# Fitting a minibinder to the TIR-like domain of Thoeris ThsB

A surface that mixes oily and charged groups poses a double problem: a binder must cover the nonpolar side chains while leaving polar ones with partners or access to water. The TIR-like domain of the Thoeris protein ThsB presents such a site, with valine, methionine and leucine among amides and charges. The starting binder is a helical protein of 84 residues.

Target sequence: MARKVFFSFKYDDVQRAMNVRNSNVITGAIKSGFIDKADFEEVERKGDNAIKAWIDKQLEGTTVTVVLVGANTNKSRWVKYEIDQSIARGNGILTIDVSKIKGLDGNTTECCSLRVKGYNHYLWNNGNGRDNLGKWVEDAAVAAGK

Starting binder: REELKKELKKAVEEVYKKHGDKDYKKMMMIIIDLIMKADEELLKKYLKGFEEQLEEIKKFQPESRKVFLEIIKEFIKILKEYLQ

Predicted structure:
């Protein structure tokens, strides 16, 4: 039972996001809409409303939003927008601390304390996210009536 | 620096043509953007990070390992040549 999942993350955490996605492919593939960088550069030049419209389009058809939390995730206004729109759409929502996954520079990082009030928060490494991501996503979907 | 961008984009497109994984292509394009913004010292850290990811690849699912291995080996090759 594969859910269509939107992964929300700050670009500094892209390698951490790849590791999360790659760890779960066999056990019931979770598909996501990521920002297409080629399209994003064109959209970014057109201003904030174009970026918002692009994000809204990527959220279409998703049932669960997974927010991957690294060092500066709480400082991204686009992660905030993605969370706000996920709530408005009635998506399941969860946050995952990915700070202990090595990033693009080969280092772990500190976690900002980003939480979404009323939604579950998980630890990737200590919470055995490799085995549990599918359950976390399903729980979030069920909680949202999906 | 423009030549570096072209080589990295070409590698991503070739892997995409073989495997058709749009999400990988999107994420690799983000990584290229970060590479283009990095100074030489940070690029050396990125190169070391990619080499360390080869050791982590054993933890990935088999299908993901194949795709990831192909693209990361190309990025390592391209970055090593650029940084020489």

All structures and binding outcomes here are computational estimates, and none has been measured. Each step alters the reference, the best design so far. Substitutions are always in the binder, and target residues are identified as such.

## Lys45Ile, Gln53Leu and Gln61Tyr

Lys45 grazes target Leu104 and Asp105, Gln53 lies against target Gln15, and the loop residue Gln61 hydrogen-bonds to the backbone of target Ser23. Together, the substitutions appear to impair predicted binding. No reliable pose emerges, so the cost of these more hydrophobic side chains cannot be traced to particular contacts.

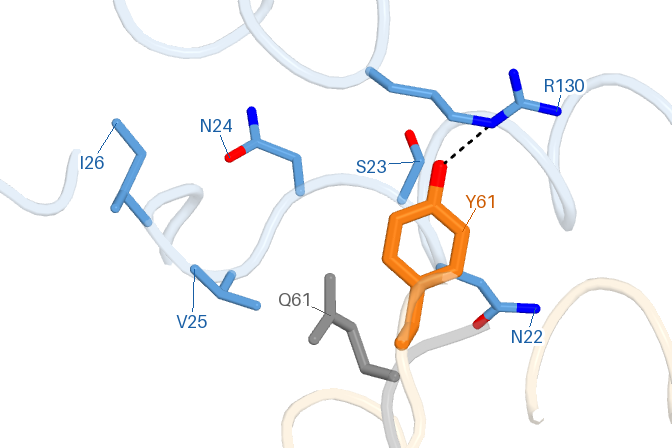
Gln61Tyr near target residues Asn22 to Ile26 and Arg130, with the old side chain gray, the new one orange and the target blue. Only one of the repeated predictions is pictured each time, with dashes for its possible hydrogen bonds; a bond that most other predictions lack is treated as absent in the text.

## Tyr24Glu, Asp33Gln and Gln61Asn

Here two positions in helix 2 are examined alongside Gln61. Tyr24 rests on target Met18, and Asp33 forms a salt bridge with target Lys37. Predicted binding is essentially unaffected, and the reference stands. Glu24 and Gln33 hydrogen-bond to target Asn22 and the target Phe40 backbone, respectively, but Asn61 loses contact and the salt bridge goes. Gains and losses may cancel.

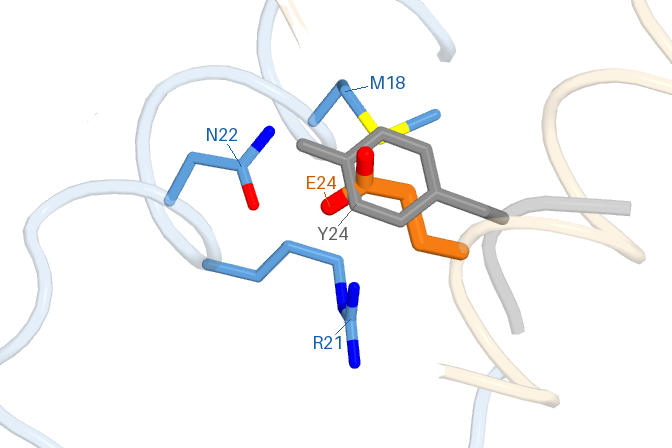
Tyr24Glu with target Met18, Arg21 and Asn22.

## Lys5Ala, Lys45Asp and Gln61Asn

Lys5 has no lasting target contact, Lys45 sits at the rim, and Gln61 lies along target Ser23 to Val25. The variant's modelled grip loosens. Asn61 again disengages, as do binder Phe60 and Ser64. Since the previous step tolerated those losses, Asp45 may contribute by bringing negative charge near target Asp105, or the earlier compensation may be missing.

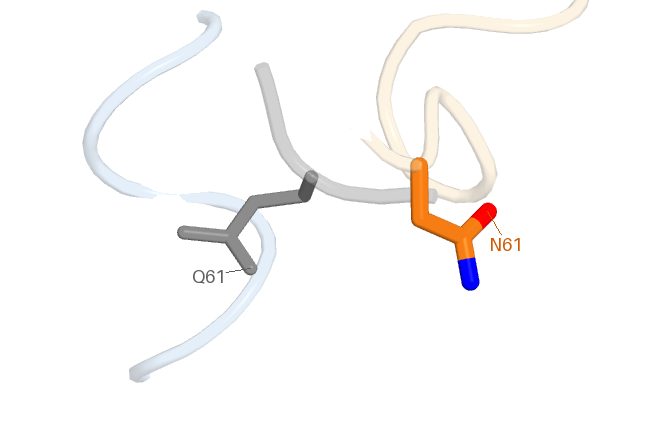
Gln61Asn, with the old binder laid onto the new pose and no target residue close enough to draw.

## Asp21Pro and Lys45Asp

Asp21, in the loop before helix 2, pairs with target Arg21, while Lys45 only brushes the target. Introduced into this binder, the pair is a large predicted setback, with no dependable pose. Proline cannot form the salt bridge and constrains the backbone, which may compound any repulsion from Asp45.

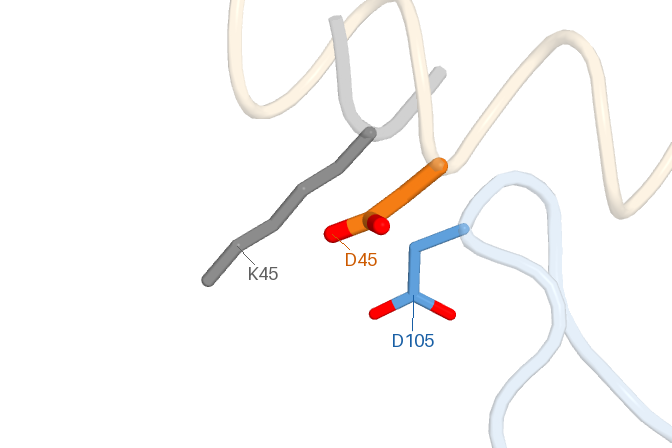
Lys45Asp beside target Asp105.

## Asp21Leu, Glu52Met and Gln53Glu

Asp21 supplies the bridge to target Arg21, Glu52 skims target Lys102 and Gly106, and Gln53 meets target Gln15. With these substitutions, computed binding appears diminished, and the pose is again uncertain. Both variants lacking Asp21 thus fare badly, suggesting that its charge matters, although neither isolates it.

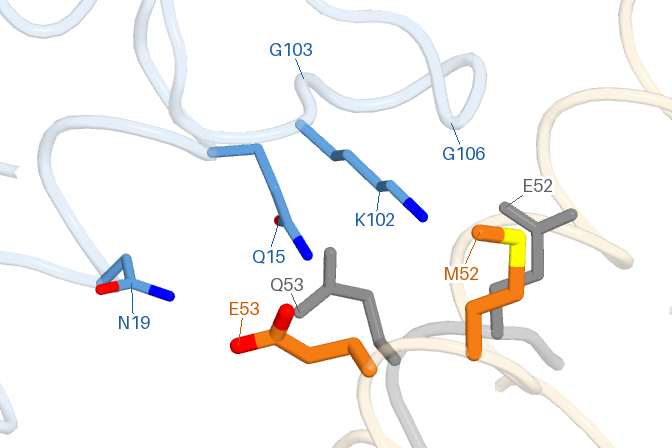
Gln53Glu and Glu52Met with target Gln15, Asn19, Lys102, Gly103 and Gly106.

## Met28Gln, Gln61Lys and Ser64Phe

Met28 contacts target Met18, Gln61 bonds to target Ser23, and Ser64, in helix 4, touches target Asn22. The set is predicted to be beneficial and becomes the reference. Lys61 makes a backbone-to-backbone hydrogen bond with target Asn22 and another bond to the target Ile26 backbone. Phe64 lays its broad ring against target Arg21 and Asn22. These gains plausibly outweigh the lighter contact of Gln28 with target Met18.

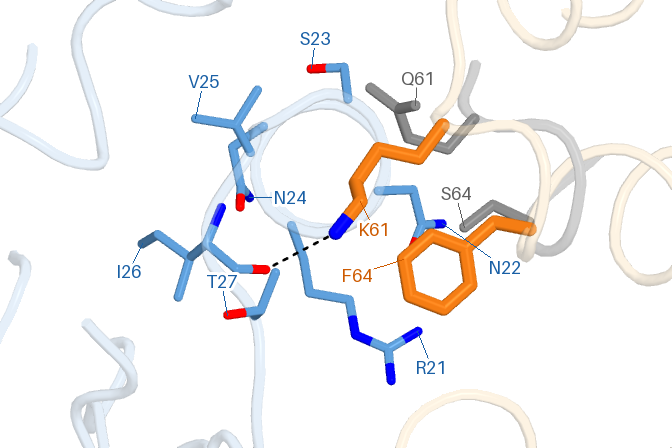
Gln61Lys and Ser64Phe along target residues Arg21 to Thr27.

## Tyr46Phe and Phe68Glu

Tyr46, in helix 3, covers target Leu104 and Asp105, and Phe68 lies on target Met18 and Asn22. The substitutions appear to impair predicted binding severely. Phe46 retains both contacts, whereas Glu68 exchanges packing for a hydrogen bond to target Asn22, and binder Asp23 loses its bridge to target Arg21. A partly buried carboxylate is a plausible cause, though the missing hydroxyl may also matter.

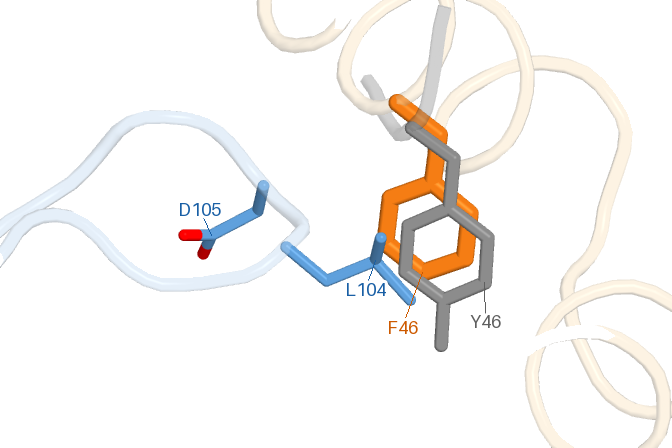
Tyr46Phe against target Leu104 and Asp105.

## Tyr24Asn, Leu34Phe and Phe68Gln

In the current reference, Tyr24 has no stable contact, Leu34 touches target Leu104, and Phe68 still covers target Met18 and Asn22. Predicted binding is enhanced, and all three substitutions are carried forward. Asn24 hydrogen-bonds to target Asn22, while the larger binder Phe34 extends to target Tyr11 and Asp12, probably filling that patch better. Gln68 makes only slight contact, so a ring there seems dispensable in this combination.

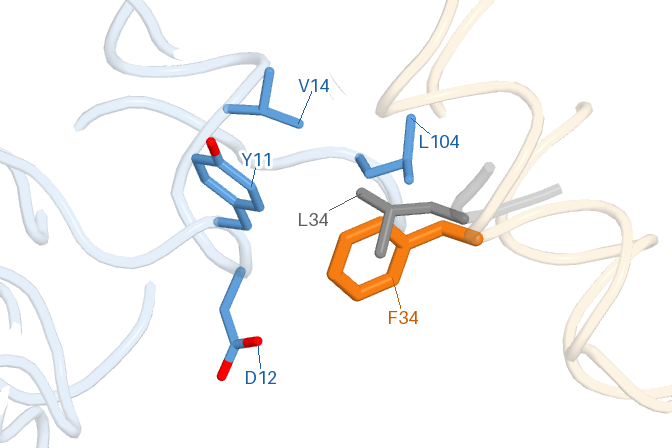
Leu34Phe among target Tyr11, Asp12, Val14 and Leu104.

## Tyr46Gln and Gln68Glu

Tyr46 sits on target Leu104 and Asp105, and Gln68 grazes target Met18 and Asn22. The modelled grip loosens sharply. Gln46 hardly reaches the leucine, and Glu68 bonds to target Asn22 while binder Asn24 ceases to. Both Glu68 variants suggest that charge suits this position poorly, but both also remove Tyr46, leaving the causes entangled.

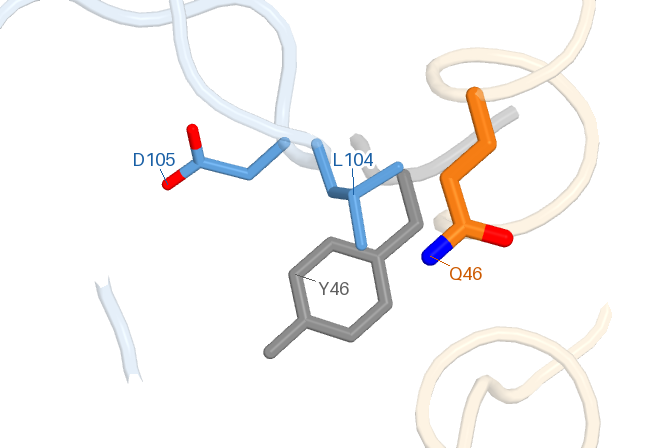
Tyr46Gln beside target Leu104 and Asp105.

## Asn24Ala, Ile31Thr and Lys59Glu

Asn24 bonds to target Asn22, Ile31 nestles against target Val14 and Leu104, and Lys59 brushes target Ser23 and Arg130. This combination is a major predicted setback. Ala24 touches target Met18 but cannot make the side-chain bond, and Glu59 disengages. Thr31 bonds to target Gln15 instead of covering the two nonpolar residues, probably a poor exchange because water can already satisfy an amide.

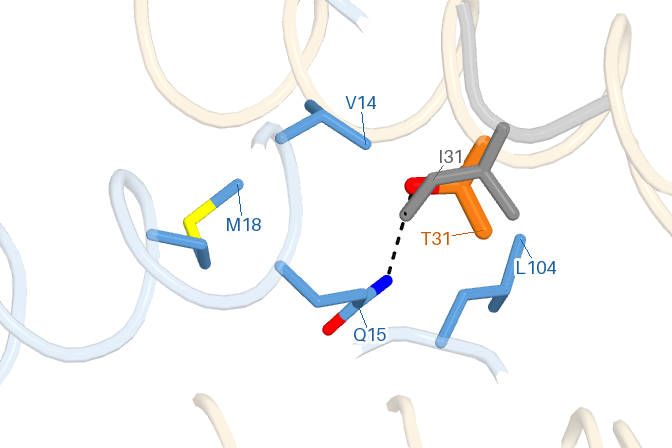
Ile31Thr with target Val14, Gln15, Met18 and Leu104.

## Asn24Tyr, Lys61Gln and Phe64Ala

All three original residues engage target Asn22: Asn24 by a hydrogen bond, Lys61 through its backbone and Phe64 by packing. In the variant, computed binding appears greatly diminished. Tyr24 lies on target Met18 and Asn22, but Gln61, Ala64 and neighboring Phe60 all lose contact. One ring apparently cannot replace this cluster.

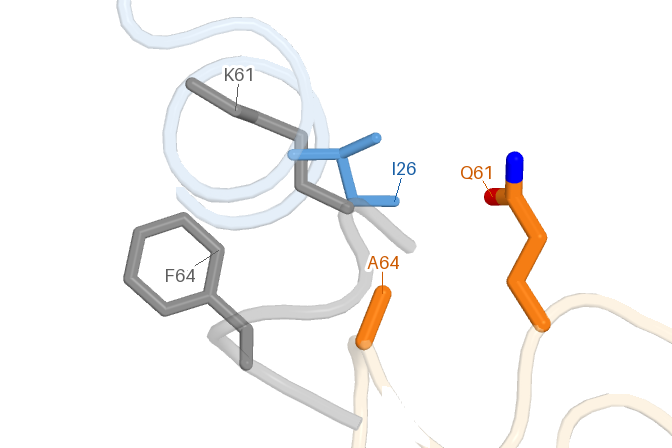
Lys61Gln and Phe64Ala near target Ile26, with the old binder laid onto the new pose.

## Asp23Glu and Lys73Glu

Asp23 forms a salt bridge with target Arg21, and Lys73 makes no persistent contact. The pair is predicted to be beneficial and gives the new reference. Glu23 lies against the arginine without the bridge, binder Asn24 gains a hydrogen bond to it, and binder Phe34 reaches target Val14. The extra methylene may permit better seating, though an indirect effect of Glu73, which remains off the interface, is possible.

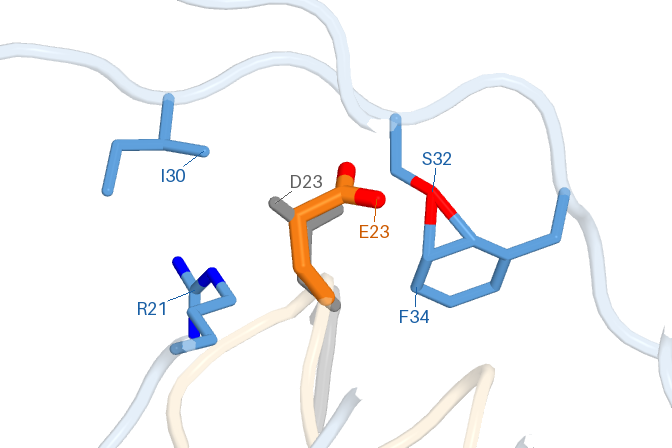
Asp23Glu with target Arg21, Ile30, Ser32 and Phe34.

## Glu52Gly and Lys59Asn

Glu52 now pairs with target Lys102, and Lys59 bonds through its backbone to target Arg130. The substitutions appear to leave predicted binding about the same and are not retained. Asn59 keeps the bond, which needs no particular side chain. Gly52 gives up the salt bridge, perhaps cheaply because water screens exposed charges.

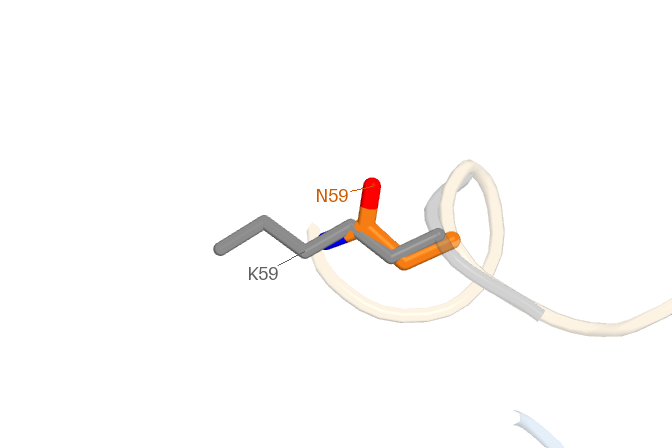
Lys59Asn, with no target residue close enough to draw.

## Ile30Leu and Gln53His

Ile30 contacts target Tyr11, Val14 and Phe34, while Gln53 touches target Gln15 and hydrogen-bonds to target Asn19. Predicted binding is diminished. Leu30 no longer reaches the phenylalanine, and His53 lacks the bond to the asparagine. Branching and the placement of polar atoms seem to matter even when size changes little.

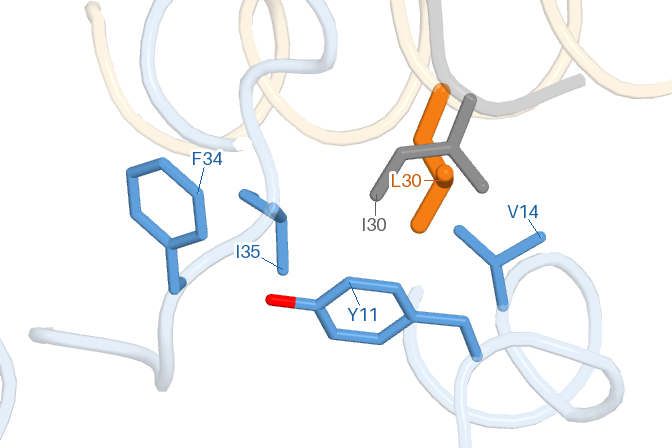
Ile30Leu with target Tyr11, Val14, Phe34 and Ile35.

## Glu23Met, Ile30Ser and Asp33Tyr

Glu23 flanks target Arg21, Ile30 covers the nonpolar patch, and Asp33 pairs with target Lys37. The modelled grip loosens markedly. Ser30 bonds to the target Lys37 backbone and Tyr33 to target Glu41, but Ser30 abandons target Tyr11 and Val14. Met23 disengages, and the polar links of binder Asp21 and Asn24 vanish. The new bonds evidently fail to repay these losses.

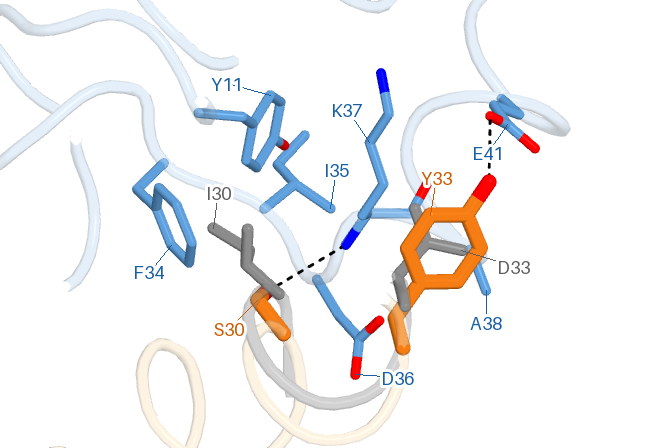
Ile30Ser and Asp33Tyr with target Tyr11, Phe34 to Ala38, and Glu41.

## Glu23Gly and Phe60Tyr

Glu23 lies against target Arg21, and Phe60 against target Asn19 and Asn22. Introduced together, the substitutions are a large predicted setback. Gly23 scarcely touches the arginine, Tyr60 loses contact, and the Asp21 salt bridge and Lys61 backbone bond disappear. As with methionine, removing the acid at position 23 accompanies loss of the neighboring bridge, hinting that it helps hold the arginine in place.

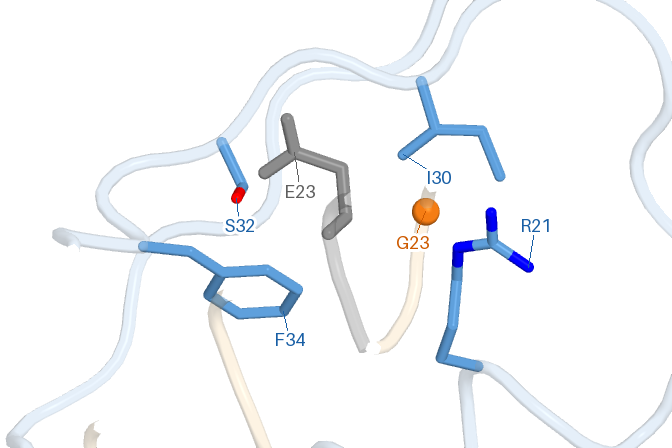
Glu23Gly with target Arg21, Ile30, Ser32 and Phe34.

## Phe50Val and Lys61Glu

Phe50 rests on target Leu104, and Lys61 contacts target Asn22 and Asn24. With both replaced, computed binding appears much diminished. Glu61 preserves the backbone bond, but Val50 falls short of the leucine, and binder Phe34 and Tyr46 each lose contacts. Loss of the supporting ring is a reasonable explanation, although the charge reversal may contribute.

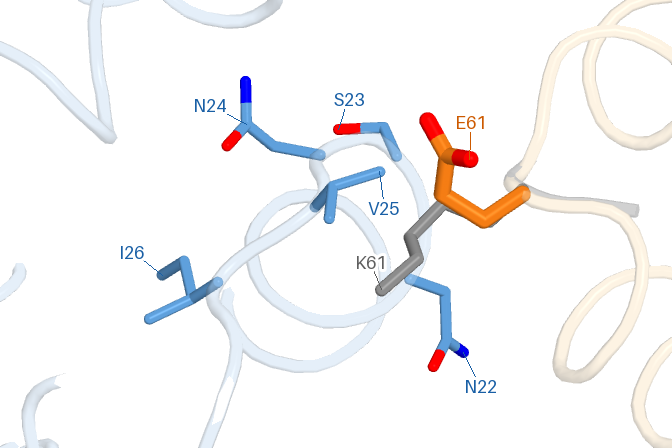
Lys61Glu along target residues Asn22 to Ile26.

## Gln53Lys, Phe60Leu and Phe64Leu

Gln53 engages target Gln15 and Asn19, Phe60 covers target Asn19 and Asn22, and Phe64 also meets target Asn22. The set is predicted to be strongly detrimental. Lys53 and Leu64 only graze their partners, Leu60 disengages, and binder Asn24 loses both hydrogen bonds. Flat rings probably fit these planar amides better than branched leucines do.

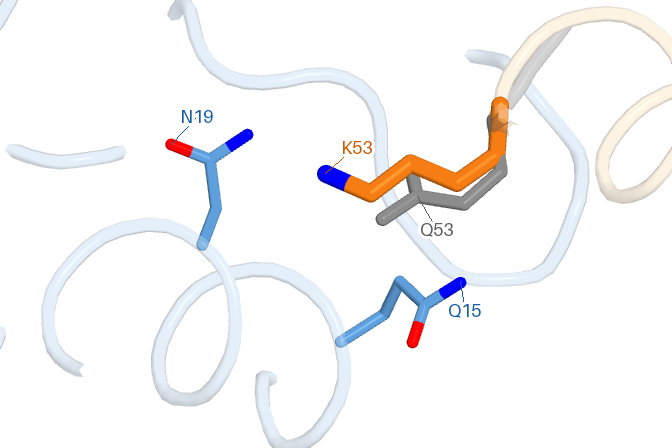
Gln53Lys beside target Gln15 and Asn19.

## The resulting design

The best design carries Met28Gln, Gln61Lys, Ser64Phe, Tyr24Asn, Leu34Phe, Phe68Gln, Asp23Glu and Lys73Glu. It is predicted to bind far better than the starting binder, with a confidently modelled interface.

Final binder: REELKKELKKAVEEVYKKHGDKENKKMQMIIIDFIMKADEELLKKYLKGFEEQLEEIKKFKPEFRKVQLEIIEEFIKILKEYLQ

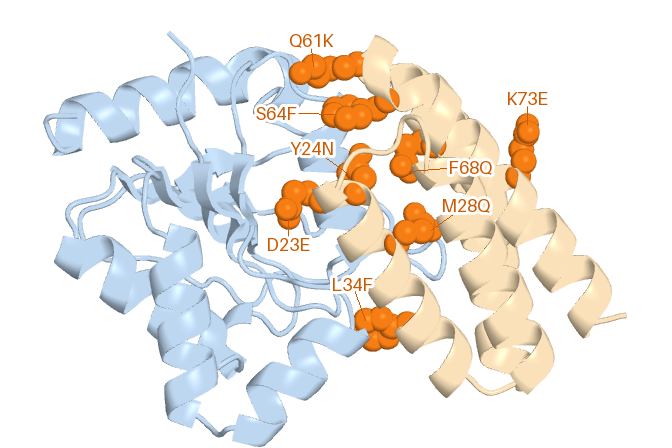
The final complex, with the target pale blue, the binder pale orange and the side chains that differ from the start as orange spheres.

## What the target asks of a binder

Because substitutions came in groups, individual preferences remain inferences. The predictions favor full nonpolar coverage of target Tyr11, Val14, Met18, Phe34 and Leu104, supplied by binder Met27, Ile30 and Ile31 and aromatic rings at positions 34, 46 and 50.

Around target Arg21 and Asn22, they favor binder Asp21, Glu23 and a small amide at position 24, with phenylalanines at 60 and 64 and the backbone bond of Lys61. Binder Gln53 suits target Gln15 and Asn19. The salt bridges from binder positions 33 and 52 seem more expendable.

The predictions disfavor small or polar replacements in the nonpolar patch, removal of the acids at binder positions 21 and 23, and trimming the rings at 60 and 64. They also warn, less certainly, against acids at 45 and 68. A new hydrogen bond is not expected to repay the loss of well-fitted packing.